# A nanobody interface on a bacterial DUF6883 protein

The surface covered by this nanobody ran from a helix and its adjoining loop across a face of strands to a protruding hydrophobic loop. The target was a bacterial DUF6883 domain-containing protein, and much of this surface was positively charged. Every structure and binding outcome below was computed, and none was measured.

Target sequence: MPNASEAEVPEAKIVRYLLNPNHRSGKSKAQFFLRHGFRSEEWAKLATALLQHASENEVTRREPTPLGERFVIDGLIALADGSTAMLRVVWFIETGETIARLATAYPVRSKRTTQ

Starting nanobody: EVQLVESGGGQVETGGSLRLSCQASGSNFEDYDMAWFRQRPGKEREFVATIRAIDNKTTYGSSVKGRFTISRDNAKSTVYLQMNSLKPEDTAVYYCYALNDFEGSWGQGTQVTVSS

Folding the sequences together gives this model.
Amino acid sequence: MPNASEAEVPEAKIVRYLLNPNHRSGKSKAQFFLRHGFRSEEWAKLATALLQHASENEVTRREPTPLGERFVIDGLIALADGSTAMLRVVWFIETGETIARLATAYPVRSKRTTQ
Amino acid sequence: EVQLVESGGGQVETGGSLRLSCQASGSNFEDYDMAWFRQRPGKEREFVATIRAIDNKTTYGSSVKGRFTISRDNAKSTVYLQMNSLKPEDTAVYYCYALNDFEGSWGQGTQVTVSS
């Protein structure tokens, strides 16, 4: 992912979406992160974990859109309760920009380890 | 998937104003980055304005900056484009576009005609 060390994780994306169990489309994502020890008042812990995930893993897929380009990264993440999960994190670089911002994050199953 | 219906197009004189609306249905509107594009006669579809879902940050095309304002009302699942100081070169079909973390959708377009 271009300029991964400068990627942005907006507080609102963490607090109002990924850690908000009342968000209609983000509820299951929020339940996952909250269950694993993340808390809204410490939103920066999740932001740091997502940035570390992006720095440690290769881009799985790039997807163009009319508004910018998506970067999909699958990789293991250490959660706030000390457990580990396979996490899909999606980053977005707007057309005309060079810095990615967090779009979404959610657990995925690692089903391809025996192939 | 979201469905988008634009409205508010029409004919207006140079210097006039119009307000476009785009009504979304069928999903979680607050998750979508919303945008307006336009296609002028004989030209390709071009970016006009966007408003980000997460923080409402707005970005404008250089030809419309200062004259157009994008806004959204999540309770009504609607995005707006307030167009002021209209010029003949603003004559186009205006398209609403919605993008979430997985997919994007276009509206059908609404015609804006700016006469001298």

Numbering is sequential along each chain and follows no antibody scheme. At the start, CDR1 met the target's H23, R24 and S25, while CDR2 reached its A12, K13, E94 and R101. CDR3 lay across the strands and joined framework residues around the target's P66 and L67. All substitutions were in the binder, and each mutant was compared with the parent sequence, the best design up to that point.

## The tips of CDR2 and CDR3

Following I54F+D101G, the binder was predicted to bind more strongly, and this mutant became the parent sequence. I54 had touched the target's A12 and K13, whereas F54 lay along K13, R16 and Y17, where a ring could cover the greasy stems of basic side chains. G101 gave up the aspartate's backbone hydrogen bond to target R70 and its packing against A103 and T104. The two substitutions could not be credited separately here.

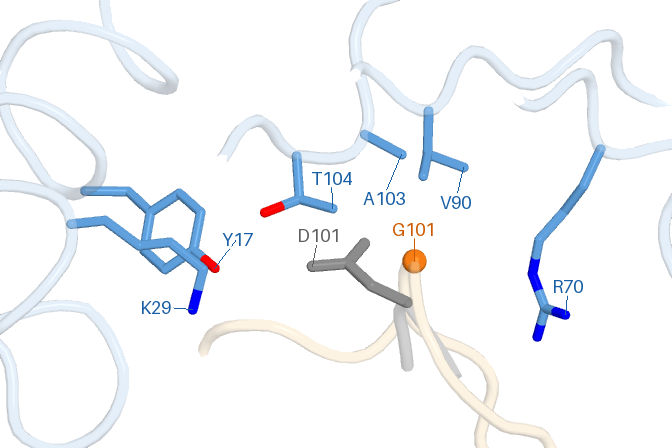
D101G near target R70, V90, A103 and T104, with the old side chain gray, the new one orange and target residues blue. Here and below, any dashes link polar atoms that lie close in one sampled model; the description keeps to bonds found in a majority of the models.

Computationally, the binder carrying F102D bound favorably compared with the parent sequence, and replaced it. The phenylalanine had rested against target K29, T104 and Y106, while the aspartate formed a salt bridge with K29. Pairing with the lysine's charge was apparently worth more than covering it with a ring.

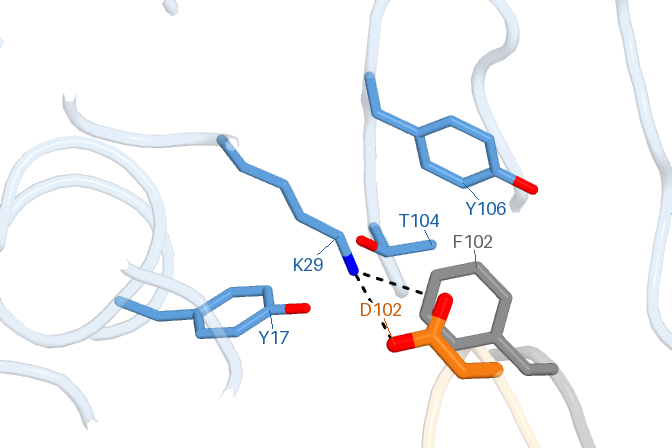
F102D with target Y17, K29, T104 and Y106.

## Polar contacts of CDR1 and CDR3

N28G seemed to leave predicted affinity intact, and the parent sequence stayed. The asparagine's hydrogen bonds to target H23 and the R24 backbone disappeared, but binder S27 settled against R24. Such exposed bonds may have been worth little more than bonds to water.

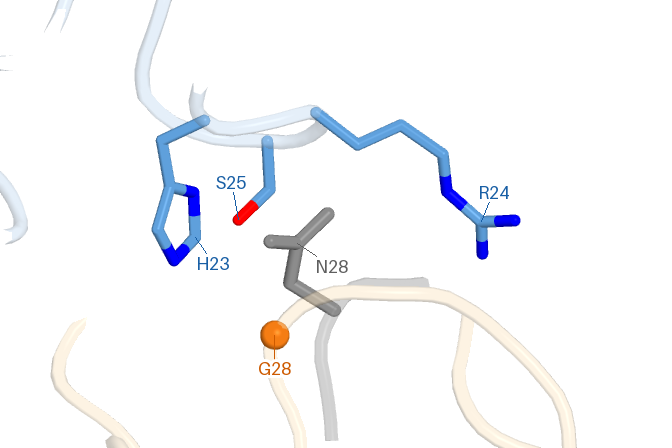
N28G beside target H23, R24 and S25.

For D102A+E103D, modelled binding was weaker than that of the parent sequence. Alanine lost the salt bridge to target K29, while D103 and G101 gained backbone hydrogen bonds to target R70. The lost charge pair was the likelier cause, although neither substitution was tested alone.

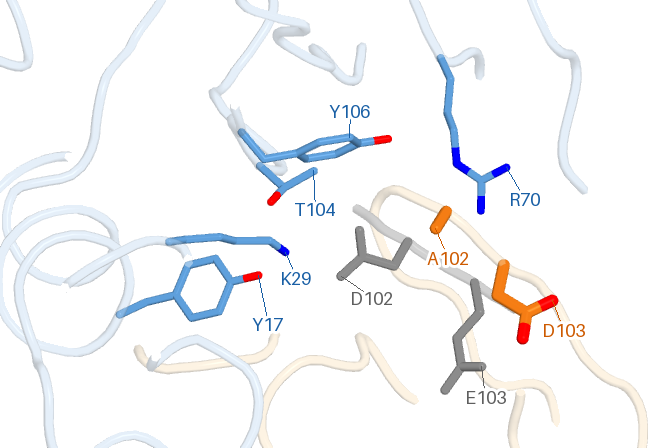
D102A+E103D with target K29, R70, T104 and Y106.

One would have expected the D33S mutant to bind about as tightly as the parent sequence, which was retained. D33 had paired with target R101 while sitting near the like-charged E94. Serine did neither, but binder D55 took over the salt bridge, which probably cushioned the loss.

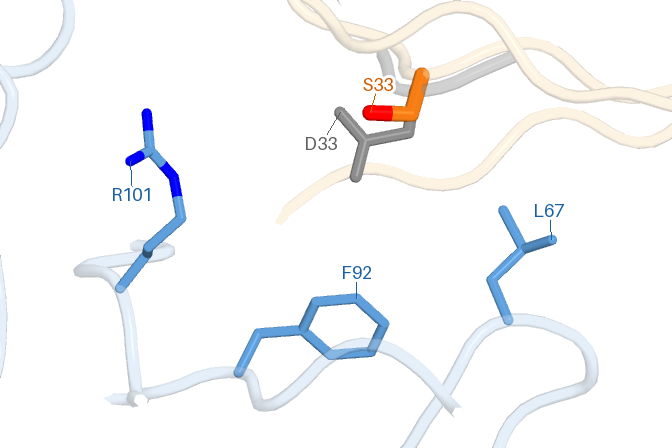
D33S near target L67, F92 and R101.

## CDR1 and CDR2 along the helix and its loop

The D31L+F54E mutant looked like a far worse binder than the parent sequence in the prediction. L31 met target A12, R16 and Y17, where the aspartate had made only glancing contacts. E54 left the phenylalanine's patch on A12, K13 and R16 and paired with target R101, close to the acidic E8. Leucine on the helix evidently did not make up for the missing ring.

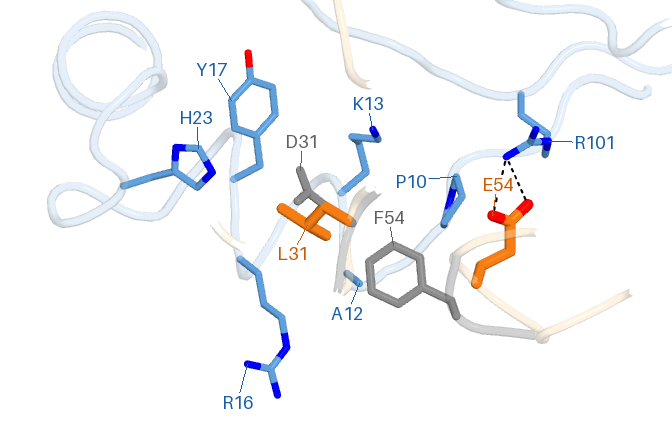
F54E+D31L, with the old binder laid onto the new pose, near target A12, K13, R16, Y17 and R101.

Following N28G+E30D+N56L, predicted binding was stronger, and all three substitutions entered the parent sequence. G28 again shed its hydrogen bonds, but D30 hydrogen-bonded to target H23, where the longer glutamate had merely grazed R16. Binder D31 gained a salt bridge to K13 and contact with Y17, and S27 met R24. Position 56 had no lasting target contact before or after. Since N28G alone had been neutral, the gain presumably needed at least one of its companions.

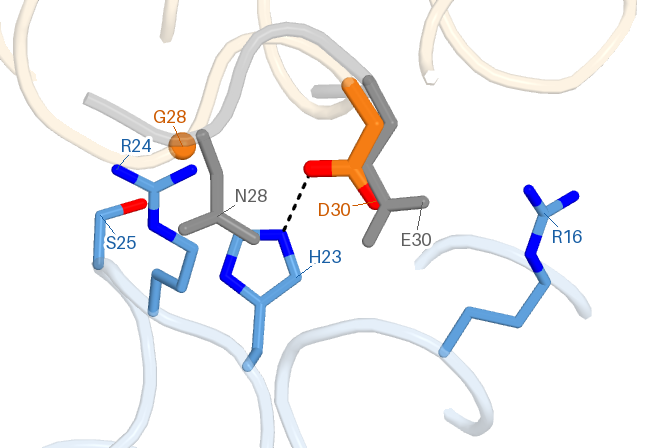
N28G+E30D with target R16, H23, R24 and S25.

Computationally, the binder carrying D31E+F54R+N100S compared very unfavorably with the parent sequence. E31 turned from target K13 and Y17 toward H23 and R24, and S100 lost the backbone hydrogen bond to target R70. R54 left the helix and approached the target's R101, like charge against like. Any of these could have contributed.

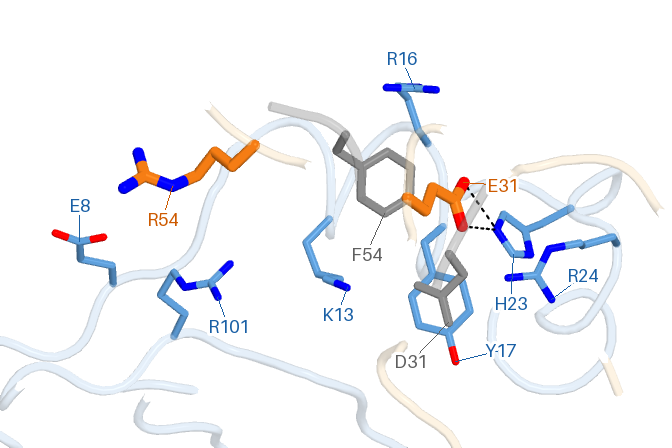
D31E+F54R with target K13, R16, Y17, H23, R24 and R101.

S27N+D30H+R52L seemed to diminish predicted affinity sharply. N27 lost touch with target R24, and H30 stayed against H23 without the hydrogen bond. L52 could not reproduce the arginine's salt bridge to target E94 and only brushed R101. Salt bridges from binder D31 and D33 also vanished, suggesting a wider disruption of the polar network.

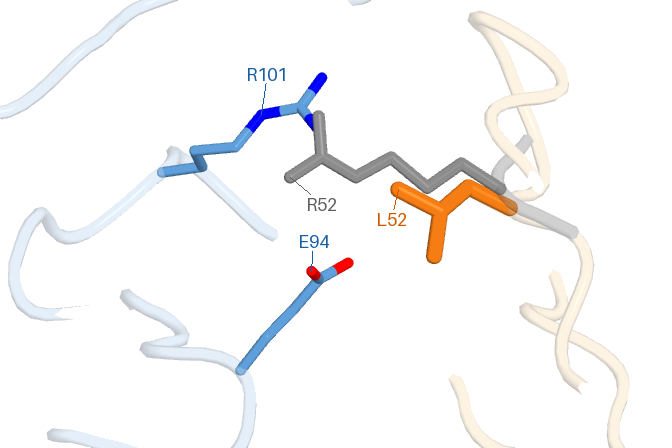
R52L beside target E94 and R101.

## CDR3 and the strand face

For S27F+G28H+L99F, computed binding was weaker than that of the parent sequence. F27 lost the serine's contact with target R24, while H28 leaned against H23 and R24. F99 kept the leucine's partners, target T65, L67 and F92, and also reached R70. Binder N100 lost its bond to R70 and D31 its hold on the helix, so the added bulk may have displaced the loops.

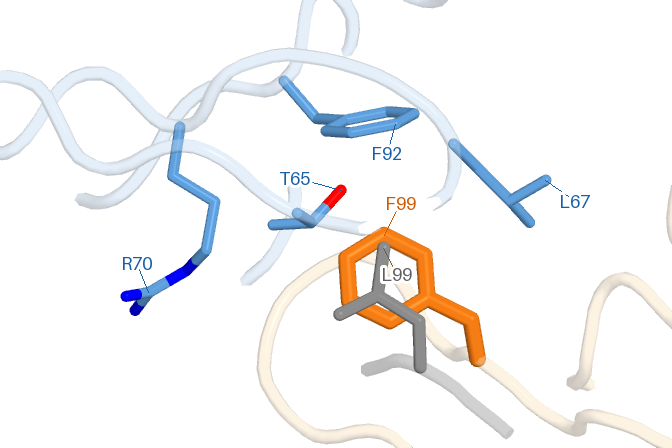
L99F among target T65, L67, R70 and F92.

One would have expected the G104E mutant to bind more tightly than the parent sequence, and it was carried forward. Glycine had grazed target R70, and glutamate did little more, skimming P66 and R70. Direct contacts did not explain the gain, though an extra negative charge may have suited this basic surface.

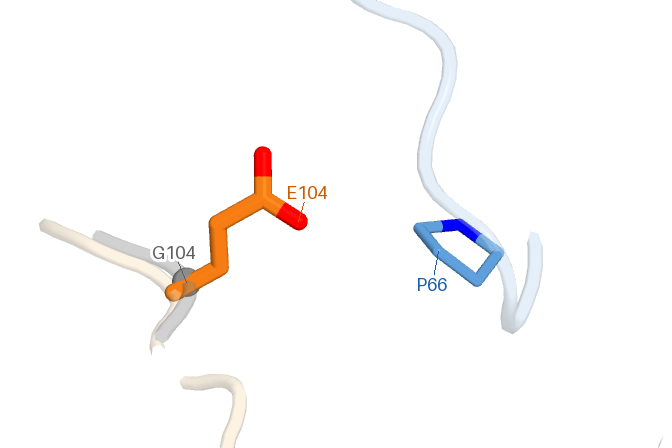
G104E near target P66.

The R52N+L99I mutant looked like a much worse binder than the parent sequence when modelled. N52 hydrogen-bonded to target R101 but lost the salt bridge to E94. I99 touched target T65 and R70 but no longer L67 or F92, perhaps because isoleucine branches closer to the backbone. Either loss could have mattered.

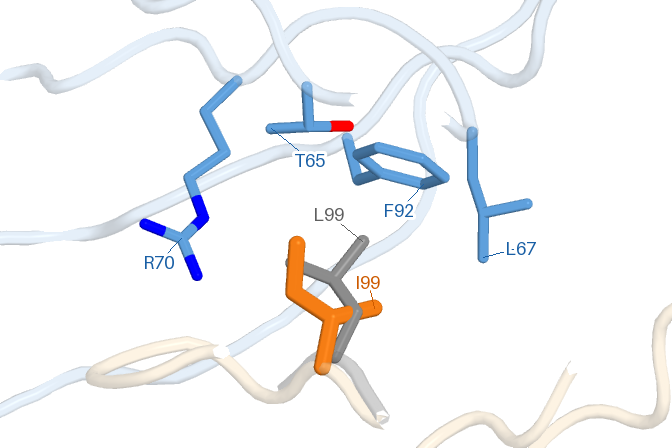
L99I with target T65, L67, R70 and F92.

Following R52K+G101Q+E104Q, the binder was predicted to bind far more weakly. K52 preserved the salt bridge to target E94 but not the packing against R101, and Q104 removed a negative charge at the edge. Unlike glycine, Q101 reached target K13 and Y17, while binder D31 lost its K13 salt bridge and D30 its hydrogen bond to H23. The glutamine may have intruded on CDR1's site.

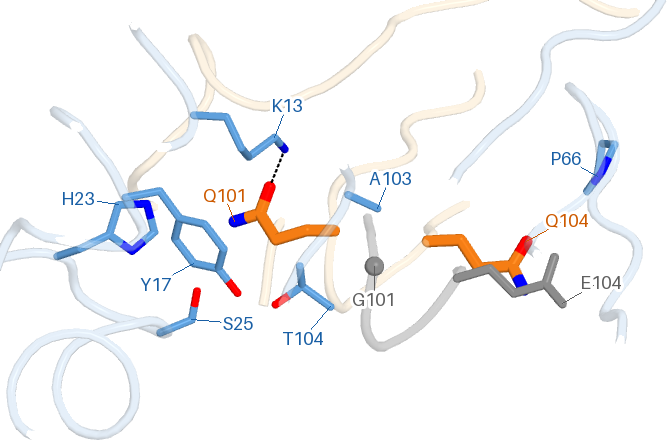
G101Q+E104Q with target K13, Y17, P66, A103 and T104.

Computationally, the binder carrying L99S fared far worse than the parent sequence. Serine kept none of the leucine's contacts with target T65, L67 and F92, and binder N100 and E103 lost their backbone bonds to R70. This lone substitution suggested that leucine both filled a hydrophobic patch and positioned CDR3.

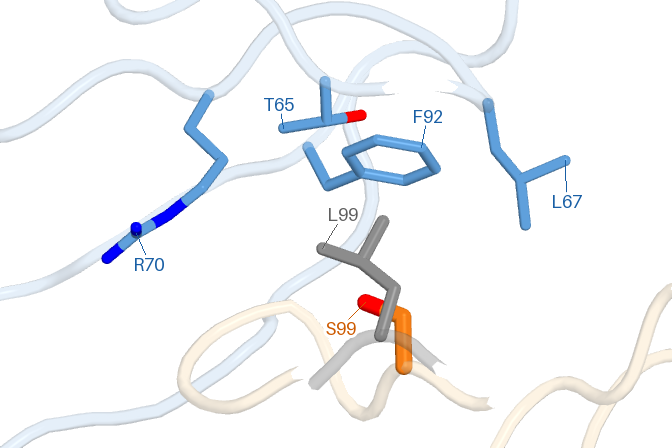
L99S facing target T65, L67, R70 and F92.

## Around target L67 and R101

D33A seemed to leave predicted affinity about where it was, and was not kept. The salt bridge to target R101 passed from binder D33 to D55, just as with serine. The aspartate therefore appeared dispensable when a neighbour could stand in.

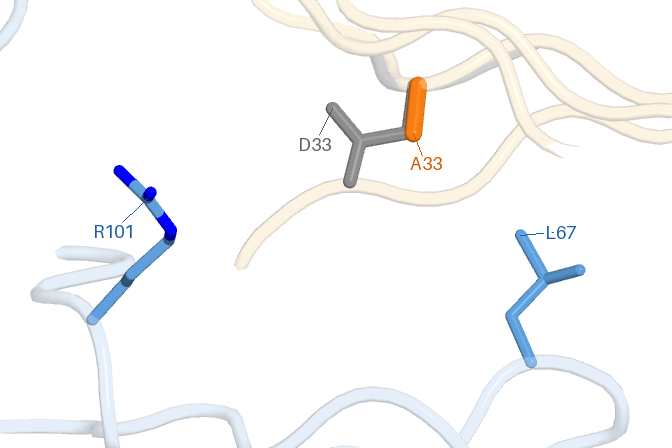
D33A near target L67 and R101.

For A35P, predicted binding was weaker than that of the parent sequence. Proline still touched target L67, and binder D33 and T50 joined it, but F37 and Y97 lost that contact. The rigid ring probably reshaped the cradle around L67 at the expense of its aromatic walls.

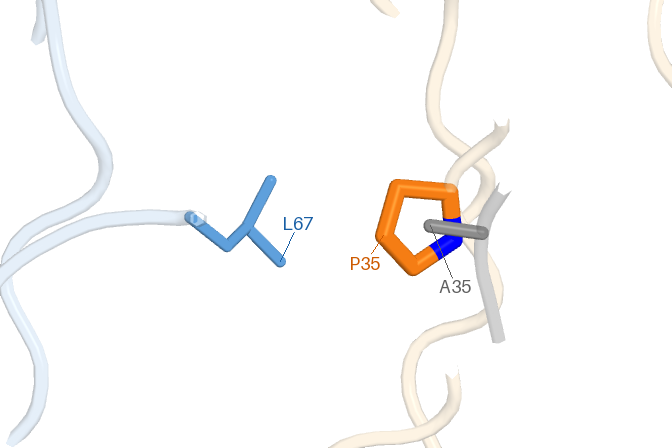
A35P against target L67.

## Binder positions 101 and 54

One would have expected the G101T mutant to bind far more weakly than the parent sequence. Where glycine had hardly touched, threonine made a backbone hydrogen bond to target R70 and pressed against A103 and T104, much like the original aspartate. However, binder D30 lost its bond to H23, D31 its bridge to K13 and F54 its contact with R16. A side chain here seemed to buy local contacts by unseating the other loops.

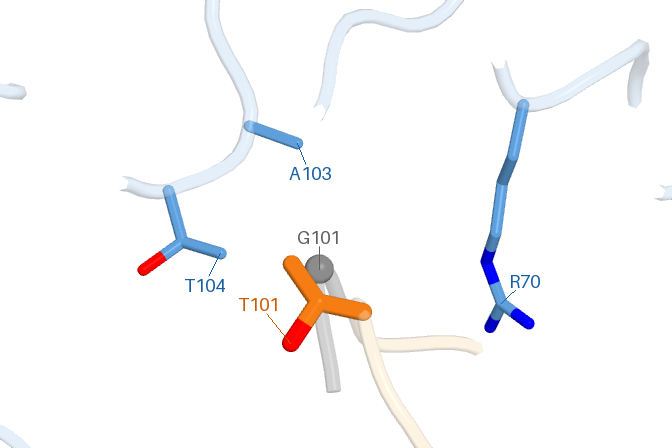
G101T with target R70, A103 and T104.

The F54L mutant looked like a far worse binder than the parent sequence in the model. Leucine touched target P10 and K13 but gave up A12 and R16. Hydrophobicity alone was apparently insufficient, and the helix seemed to favor the broad, flat ring.

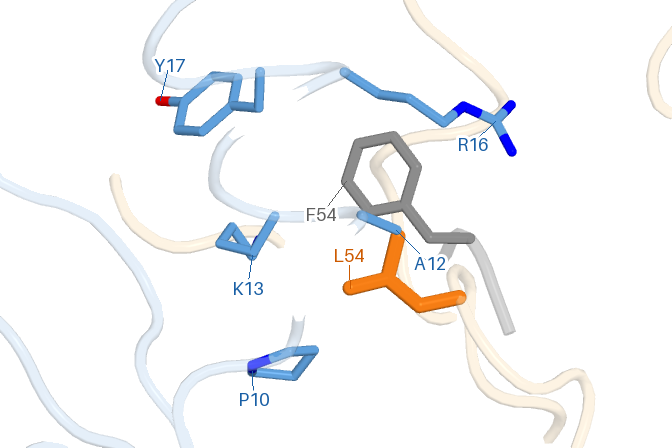
F54L with target P10, A12, K13, R16 and Y17.

Following D31A+G101L, computed binding was much weaker. A31 stayed against target Y17 but lost the K13 salt bridge. L101 gained a backbone bond to target R70 and contacts with V90 and T104, while binder D102 lost K29 and F54 lost A12. The blame could not be divided, but the pattern echoed the other replacements of G101.

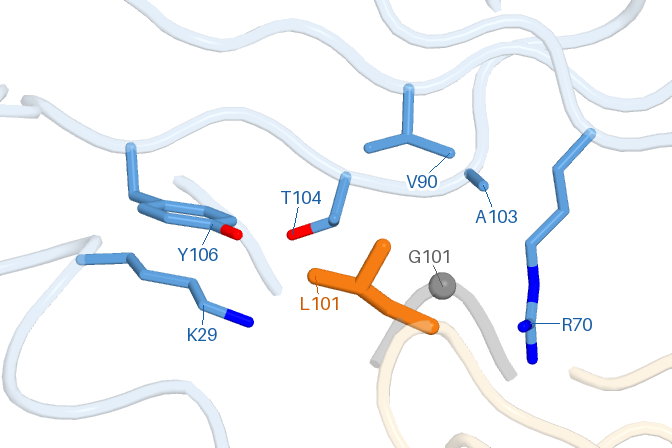
G101L with target K29, R70, V90, A103, T104 and Y106.

## The resulting complex

The best design overall was the G104E mutant, which differed from the start by N28G+E30D+I54F+N56L+D101G+F102D+G104E. It was predicted to bind far better than the starting nanobody, with a confidently modelled interface.

Final sequence: EVQLVESGGGQVETGGSLRLSCQASGSGFDDYDMAWFRQRPGKEREFVATIRAFDLKTTYGSSVKGRFTISRDNAKSTVYLQMNSLKPEDTAVYYCYALNGDEESWGQGTQVTVSS

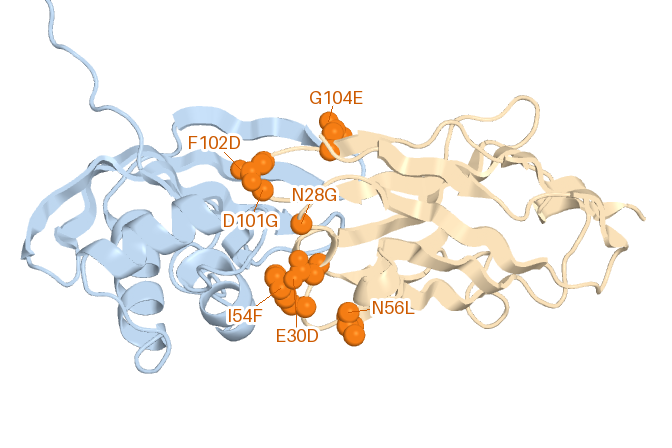
The whole final complex, with the target pale blue, the binder pale orange and side chains that differ from the start as orange spheres.

## What the target wants from a binder

The predictions favored two hydrophobic anchors, each supported by a single substitution: phenylalanine at binder position 54 against target A12, K13 and R16, and leucine at 99 against T65, L67 and F92. They also favored glycine at 101 and a small alanine at 35, with binder F37, F47, Y97 and W106 around the target's P66–L67 loop.

Around these anchors, the models preferred acids: D102 paired with target K29, and E104 at the rim. Binder D30 at target H23, D31 at K13 and R52 at E94 also looked worth keeping, although they were changed only in combinations. Binder D33 tolerated small neutral replacements, and N28 tolerated glycine.

The predictions argued against side chains at binder position 101, proline at 35, aliphatic or charged residues at 54, and a small polar residue at 99. New contacts at one position repeatedly failed to help when neighbouring loops lost theirs.